Minibinder substitutions against an Actinomycetota Nudix hydrolase domain-containing protein

Target sequence: MSGAAHPSPPRGVPAPPGGHRLHAPRPAAPARPPHSQTTPPLPVVDETSAGGLVVLLRDGVYHAAIIARRNRGGRLEWCLPKGHLEGDETPEEAAVREIAEETGIRGQVLRRLGVIDYWFSGDDRRVHKVVHHFLLGAVGGSLSVEGDPDGEAEDAAWVPVSMLPDRLAYPNERRLAEAALVVLVGEA

Starting binder: MSDDDSEDIIAEGIKSSIRDVDGLLEPYDEFHLRLDDGETSAIYELTEDAFDEVLEKADEVEDGELVEMDLPLADGETLTAKFRIPKRGFPGLR

The two are predicted to dock like this:
């Protein structure tokens, strides 16, 4: 008896480098169906989220607050805070709110960093998910995951921005962190 | 009897695009293959050419047909795996 659970990649499939998962719903791109003679195109559902990097300068080094979530395989993955827009929020307003909920940190938007589009399939629809990412300055609060109404974030940490490409689970978020570092270093 | 659990592995394609904002990022597409056995999943970043090969295979095969492919990963390694390609997993990704 092994005595412990053994989460692993699907049998017959080598473990991926780093075991990455996208924390967003799976995108599928409906932009070029093969042709229209088979069936009508599936309807597209749009989802919009916002988030980003909230940074604090400490002892001459910028740190960003990031969160940890478990994937379906039970593995803890570090990612950027983000969530769906609510009501009539702008992406900037949603980023501030979501960062506060998931990290406990009040942020002030400094600039846009980038937008990531995902395309994926659902059962009877195609999903287009858009995530707006911002760079924010920390202006208050203390790290806490207790404000997350969905309870998805299990931990939060300040991590040097220069180390984010080594810590973040997702390649596109790593690129955003690299861009943020360029901005922050260029301003010093 | 078969001990090859690859018959239960379902593939799905994921395309994502980074849009430049204010000149900070060069726009770039990322191409991922998700392999899922119903309990766990793994996501692999493929080269664009490897992703195109999966799309071409999906057009050729029957819904859910089991295939084996050698797929170059973006990090330079090669994924060799057997999986099923459902039609719903790759619609309109081209």
């Amino acid at each position: 008896m092994s005595g412990a659970a053994h989460p692993s990649p699907p049998r017959g499939v080598p473990a991926p480098p780093g075991g990455h998962r996208l924390h967003a719903p799976r995108p599928a791109a409906p932009a070029r169906p093969p042709h229209s003679q088979t069936t009508p195109p599936l309807p597209v559902v749009d989802e919009t989220s916002a988030g980003g990097l909230v940074v604090l300068l400490r002892d001459g080094v910028y740190h960003a607050a990031i969160i940890a979530r478990r994937n379906r395989g039970g593995r803890l993955e570090w990612c950027l805070p983000k969530g769906h827009l609510e009501g009539d929020e702008t992406p900037e307003e949603a980023a501030v709110r979501e960062i506060a909920e998931e990290t406990g940190i009040r942020g002030q938007v400094l600039r846009r960093l980038g937008v990531i589009d995902y395309w994926f399939s659902g059962d009877d629809r195609r999903v287009h998910k858009v995530v707006h990412h911002f760079l924010l300055g920390a202006v208050g609060g203390s790290l806490s995951v207790e404000g997350d109404p969905d309870g998805e974030a299990e931990d939060a940490a300040w991590v040097p921005v220069s180390m984010l490409p080594d810590r973040l689970a997702y390649p596109n978020e790593r690129r955003l962190a690299e861009a943020a570092l360029v901005v922050l270093v260029g301003e010093a | 009897m078969s001990d090859d659990d690859s018959e239960d592995i379902i593939a799905e394609g994921i395309k994502s695009s980074i849009r430049d904002v204010d000149g900070l990022l060069e726009p770039y597409d990322e191409f991922h293959l998700r392999l899922d056995d119903g309990e766990t999943s793994a996501i692999y970043e493929l080269t664009e050419d490897a992703f195109d090969e999966v799309l071409e295979k999906a057009d050729e095969v029957e819904d859910g047909e089991l295939v084996e492919m050698d797929l170059p990963l973006a990090d330079g390694e090669t994924l060799t795996a057997k999986f099923r390609i459902p039609k719903r997993g790759f619609p309109g990704l081209r």

All structures and binding effects described here are computed predictions, not measurements.

1. Glu77→Arg/Gly89→Tyr/Pro91→Leu. In the starting binder, the first reference, Glu77 and Gly89 make no stable target contact, and Pro91 grazes target Ser121. The mutant ranks far better and becomes the reference. In a shifted pose, Arg77 hydrogen-bonds to the target's Gly12 backbone, Tyr89 rests against target Arg72, and Leu91 remains peripheral. Binder Arg34 also gains bonds to target Glu77 and Tyr170. An aromatic ring beside arginine plausibly helps, but no substitution is tested alone.

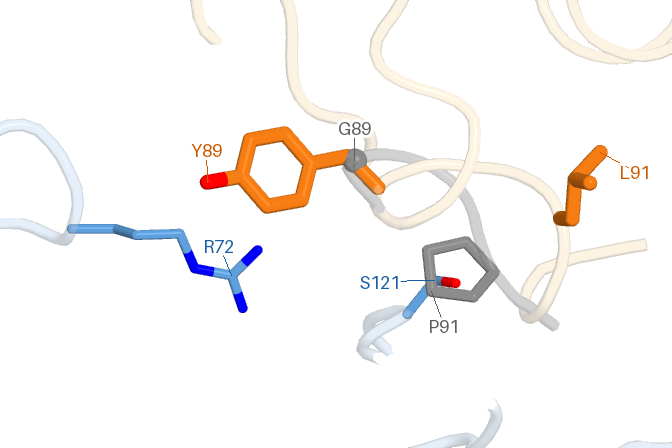
Pro91→Leu and Gly89→Tyr with target Arg72 and Ser121, showing old side chains in gray, new ones in orange and target residues in blue. Throughout, dashed lines are the polar contacts of just the one model drawn; the description keeps to bonds found in a majority of the models.

2. Glu26→Asp/Tyr28→Gln. Glu26 brushes target Arg21, while Tyr28 lies against target Arg175 and hydrogen-bonds to it. The ranking is essentially unchanged, so the reference stays. Gln28 keeps both interactions and Asp26 skims the same arginine, suggesting that position 28 can manage without a ring.

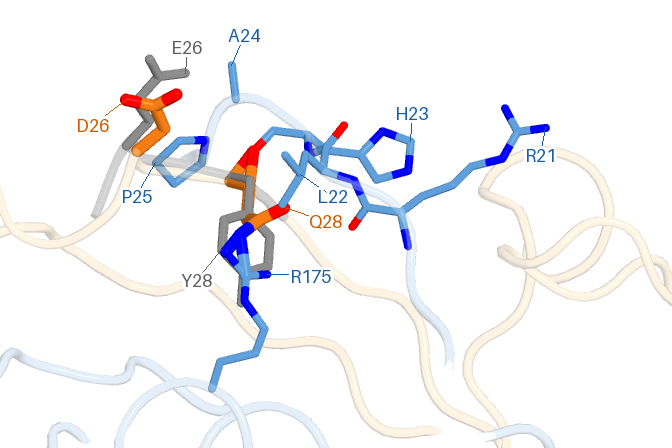
Tyr28→Gln and Glu26→Asp with target Arg21 through Pro25 and Arg175.

3. Ile18→Asp/Arg88→Thr. Ile18, on the first strand, sits against target Ile116, Asn172 and Arg175. Arg88 forms a salt bridge with target Asp123 and backbone hydrogen bonds with target Ser121 and Gly122. This mutant underperforms severely in silico and is dropped. It cannot be placed reliably on the target. Burying a charge at position 18, losing the salt bridge, or both may be responsible.

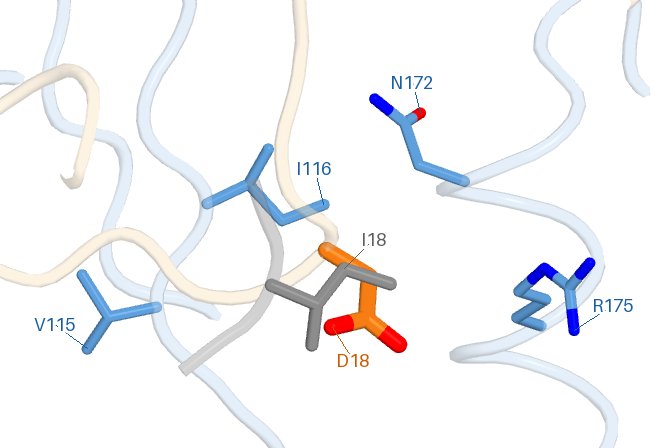
Ile18→Asp overlaid on the reference pose, with target Val115, Ile116, Asn172 and Arg175.

4. Asp36→Gln/Glu39→Gln/Tyr89→Asp. Asp36 forms a salt bridge with target Arg75, which Glu39 only grazes, and Tyr89 leans on target Arg72. The combination is computed to be strongly unfavorable and is discarded. Asp89 gains a salt bridge to target Arg72 and Gln39 a backbone hydrogen bond to target Arg75, but Gln36 makes only light contacts. The new bonds apparently cannot offset losing the original charge pair and the ring.

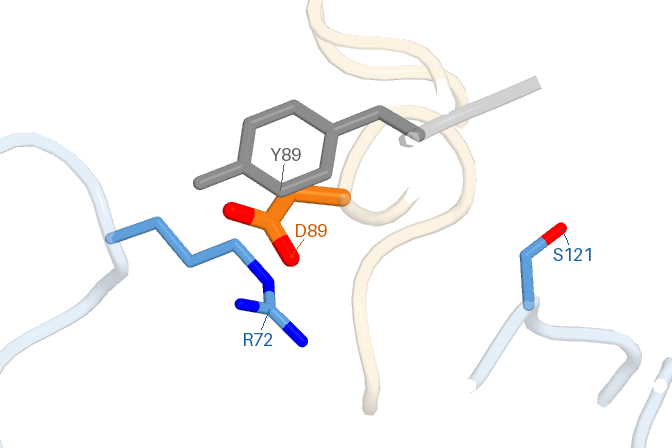
Tyr89→Asp with target Arg72 and Ser121.

5. Leu24→Ala/Glu39→Leu. Loop residue Leu24 covers target Arg111, Leu113, Ala179 and Val183, while Glu39 skims target Met1 and Arg75. The mutant ranks worse and is not kept. Ala24 scarcely reaches target Ala179 and Val183, and Leu39 stays marginal. The likely cost is leaving a largely hydrophobic patch uncovered.

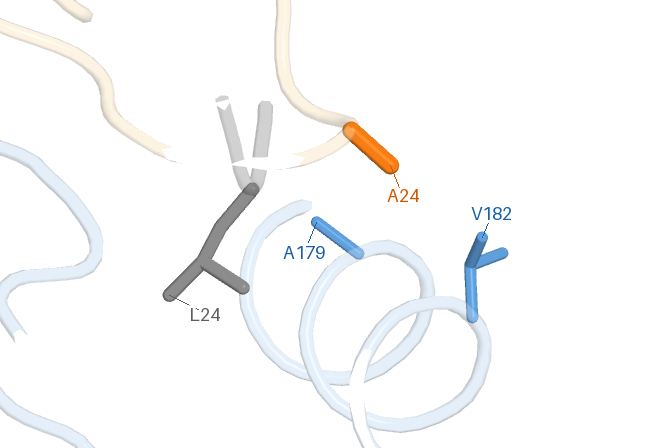
Leu24→Ala with target Ala179 and Val182.

6. Ser17→His/Ile43→Leu. Ser17 pairs backbone to backbone with target Asp117, and Ile43, on the third strand, contacts target Ala169, Tyr170 and Pro171. The result is about level with the reference, which stands. His17 preserves the pairing and adds contact with target Trp119, while Leu43 moves to target Val13 and binder Arg34 loses its salt bridge. Gains and losses may cancel.

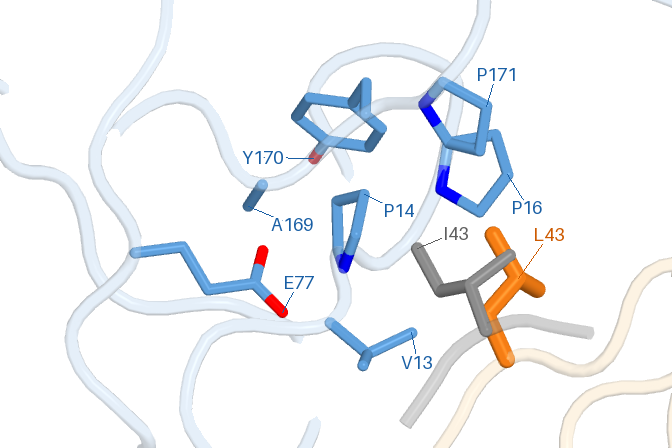
Ile43→Leu with target Val13, Ala169, Tyr170 and Pro171.

7. Ile14→Arg/Ala42→Ile/Glu48→Asp. Ile14 lightly touches target Tyr118 and Trp119, Ala42 grazes target Pro9 and Pro10, and Glu48 has no lasting partner. Ranking far worse, the mutant is set aside. Arg14 lies against target Tyr118 and Phe120, while Ile42 and Asp48 make little or no contact. The shifted pose costs binder Asp36 its salt bridge to target Arg75, which may contribute to the drop.

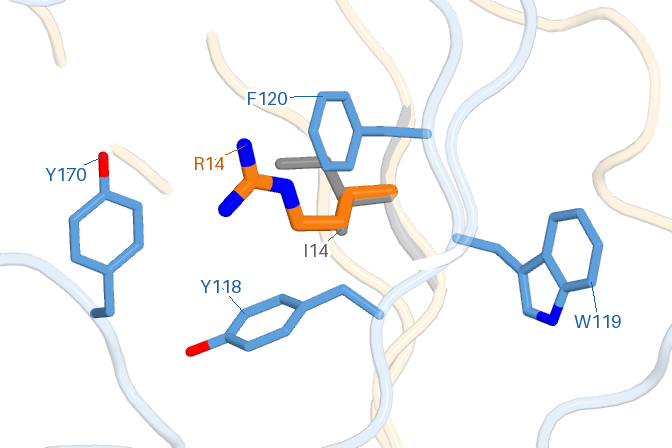
Ile14→Arg with target Tyr118, Trp119, Phe120 and Tyr170.

8. Glu30→Phe/His32→Glu. On the second strand, Glu30 contacts target Asn172 and hydrogen-bonds to its backbone, and His32 rests on target Pro171. The mutant outperforms the reference in silico and replaces it. Phe30 spans target Pro171, Asn172 and Arg175, while Glu32 keeps the proline contact. Broad packing by a ring probably suits this helix surface more than the lost hydrogen bond does, though the two substitutions are not separated.

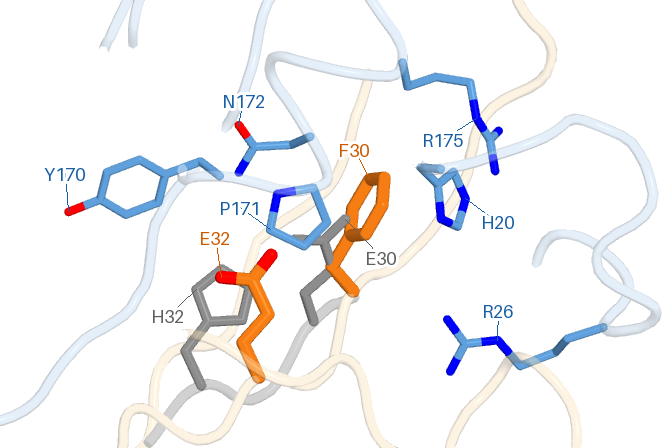
Glu30→Phe and His32→Glu with target Tyr170, Pro171, Asn172 and Arg175.

9. Thr40→Val/Tyr44→Ser/Leu93→Ala. Thr40 brushes target Arg75, Tyr44 has no persistent contact, and Leu93, in the last helix, nestles against target Trp119 and Phe120. These substitutions are computed to be highly unfavorable and are dropped. No dependable pose emerges. Alanine is probably too short to cover the aromatic pair, although losing Tyr44 could also matter.

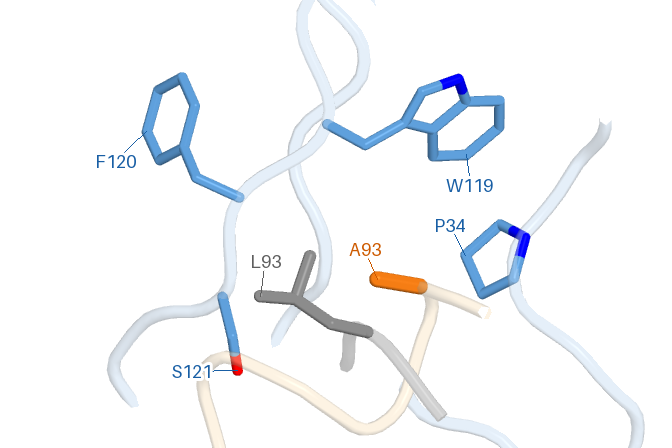
Leu93→Ala overlaid on the reference pose, with target Trp119, Phe120 and Ser121.

10. Val21→Asn/Asp36→Val/Glu39→Ala. Loop residue Val21 sits against target Arg112 and Gly114, while Asp36 pairs with target Arg75 and Glu39 grazes it. The mutant ranks far worse, leaving the reference in place. The binder adopts a different pose, with Asn21 just reaching target Lys82 and the other two positions disengaged. Removing a nonpolar contact and a salt bridge together may undo the original arrangement.

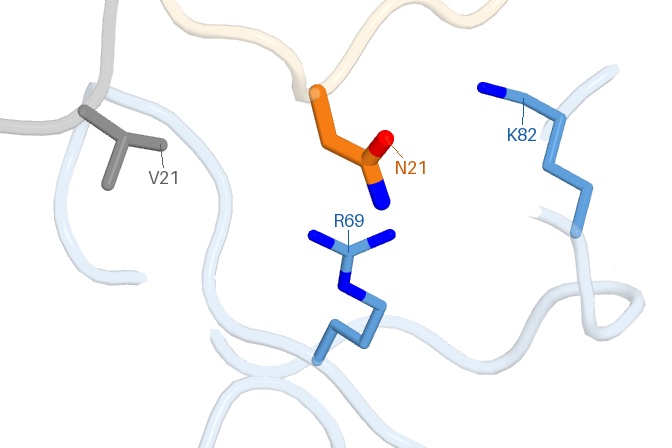
Val21→Asn with target Arg69 and Lys82.

11. Glu39→Gln/Ile43→Tyr. Glu39 skims target Arg75, and Ile43 lies against target Ala169, Tyr170 and Pro171. The ranking hardly moves, and neither substitution is kept. Gln39 remains marginal. Tyr43 still touches target Tyr170 and hydrogen-bonds to target Asn71 and Glu77, while binder Arg34 loses its contacts with those same residues. One polar network seems to replace another.

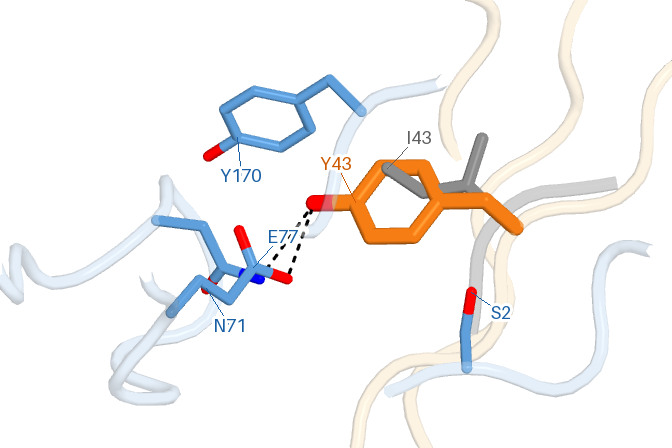
Ile43→Tyr with target Asn71, Glu77 and Tyr170.

12. Asp36→Glu/Tyr44→Asp. Asp36 holds the salt bridge to target Arg75, whereas Tyr44 lacks a stable target partner. In silico the mutant underperforms by a wide margin and is discarded. Its placement is too uncertain for contacts to explain this. The longer acid may fit poorly, or aspartate, a weak strand former, may unsettle the binder's third strand.

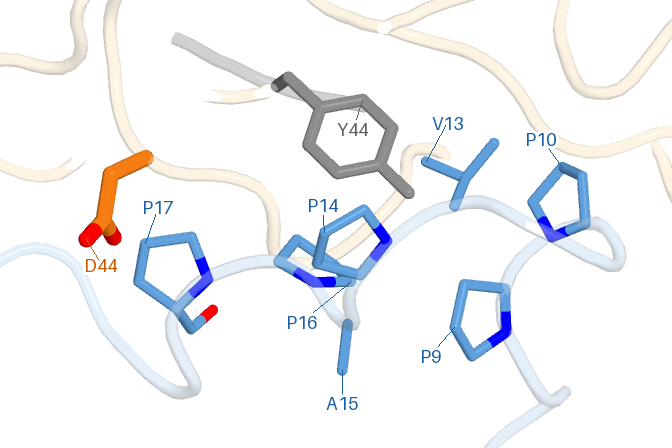
Tyr44→Asp overlaid on the reference pose, with target Pro9, Pro10 and Val13 through Pro17.

13. Ile14→Val/Lys15→Leu. Ile14 lightly contacts target Tyr118, Trp119 and Tyr170, and Lys15 pairs with the target's Trp119 backbone. This pair ranks far worse and is not retained. Leu15 keeps the pairing and Val14 still makes only light contacts, so local changes explain little. As the pose shifts, binder Arg88 and Gly92 lose backbone hydrogen bonds to target Ser121, a possible indirect cost.

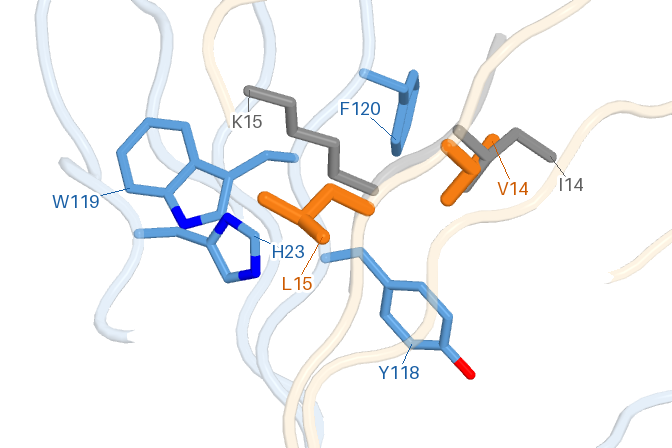
Lys15→Leu and Ile14→Val with target Tyr118, Trp119 and Phe120.

14. Asp29→Asn/Phe30→Asp. Asp29 has no regular contact, while Phe30 covers target Pro171, Asn172 and Arg175. The change is computed to be very unfavorable, and the reference holds. Neither new residue engages the target, and binder Ile18 and Val21 lose contact with target Arg175 and Arg112, respectively. A short acid likely cannot supply the ring's packing, even with an arginine nearby.

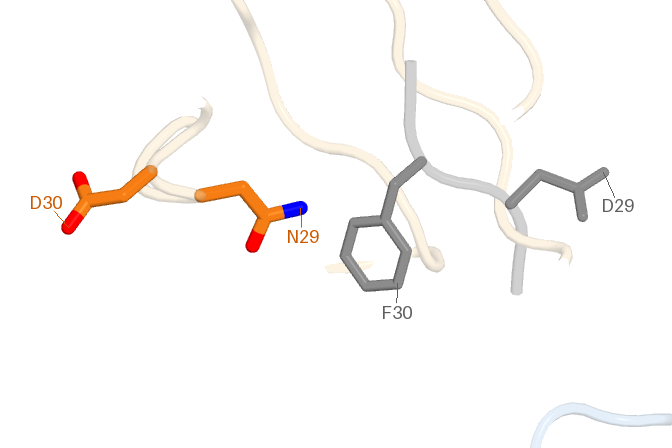
Phe30→Asp and Asp29→Asn, with no target residue close enough to draw.

15. Glu32→His/Glu53→Ala. Glu32 rests on target Pro171, and Glu53, in the second helix, makes no consistent target contact. The mutant ranks better and becomes the reference. Restored His32 touches both target Tyr170 and Pro171, and binder Ile14 settles against that tyrosine. The imidazole may suit these rings better than a carboxylate does, though Ala53 could also contribute.

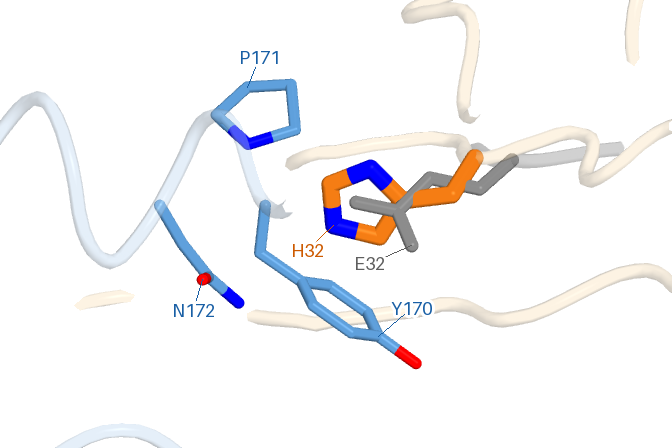
Glu32→His with target Tyr170, Pro171 and Asn172.

Mutant 15 is the best design overall. It carries Glu30→Phe/Glu53→Ala/Glu77→Arg/Gly89→Tyr/Pro91→Leu, ranks far better than the start and has a confidently predicted interface.

Final binder: MSDDDSEDIIAEGIKSSIRDVDGLLEPYDFFHLRLDDGETSAIYELTEDAFDAVLEKADEVEDGELVEMDLPLADGRTLTAKFRIPKRYFLGLR

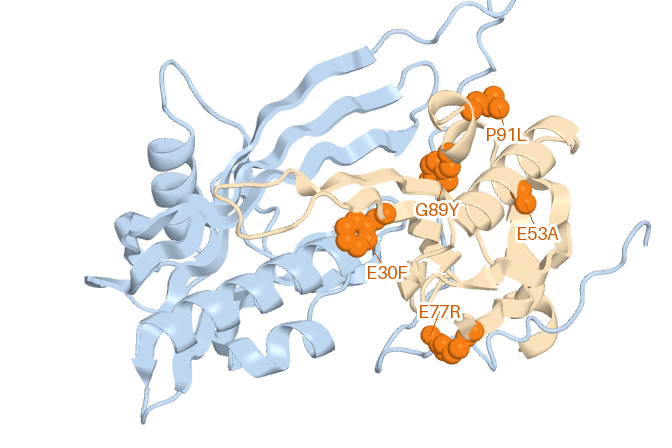
The final complex, with the target in pale blue, the binder in pale orange and side chains that differ from the start as orange spheres.

The predictions favor a binder whose residues 15, 17 and 19 pair backbone to backbone with target Trp119, Asp117 and Val115, flanked by substantial nonpolar side chains. Ile18 meets target Ile116, Val21 meets target Gly114, Leu24 covers target Leu113, Ala179 and Val183, and Leu93 covers target Trp119 and Phe120. Rings appear to suit binder positions 30 and 32, around target Pro171, and position 89, beside target Arg72. Binder Asp36, Arg34 and Arg88 supply opposite charges to target Arg75, Glu77 and Asp123, respectively.

Binder positions 17, 28 and 43 appear to tolerate some variety. Because every mutant combines substitutions, single-position lessons remain inferences. The predictions disfavor mutants that put aspartate at binder position 18 or 30, shorten Leu24 or Leu93, or replace Asp36, Ile14 or Tyr44, even when the contacts of the last two look minor.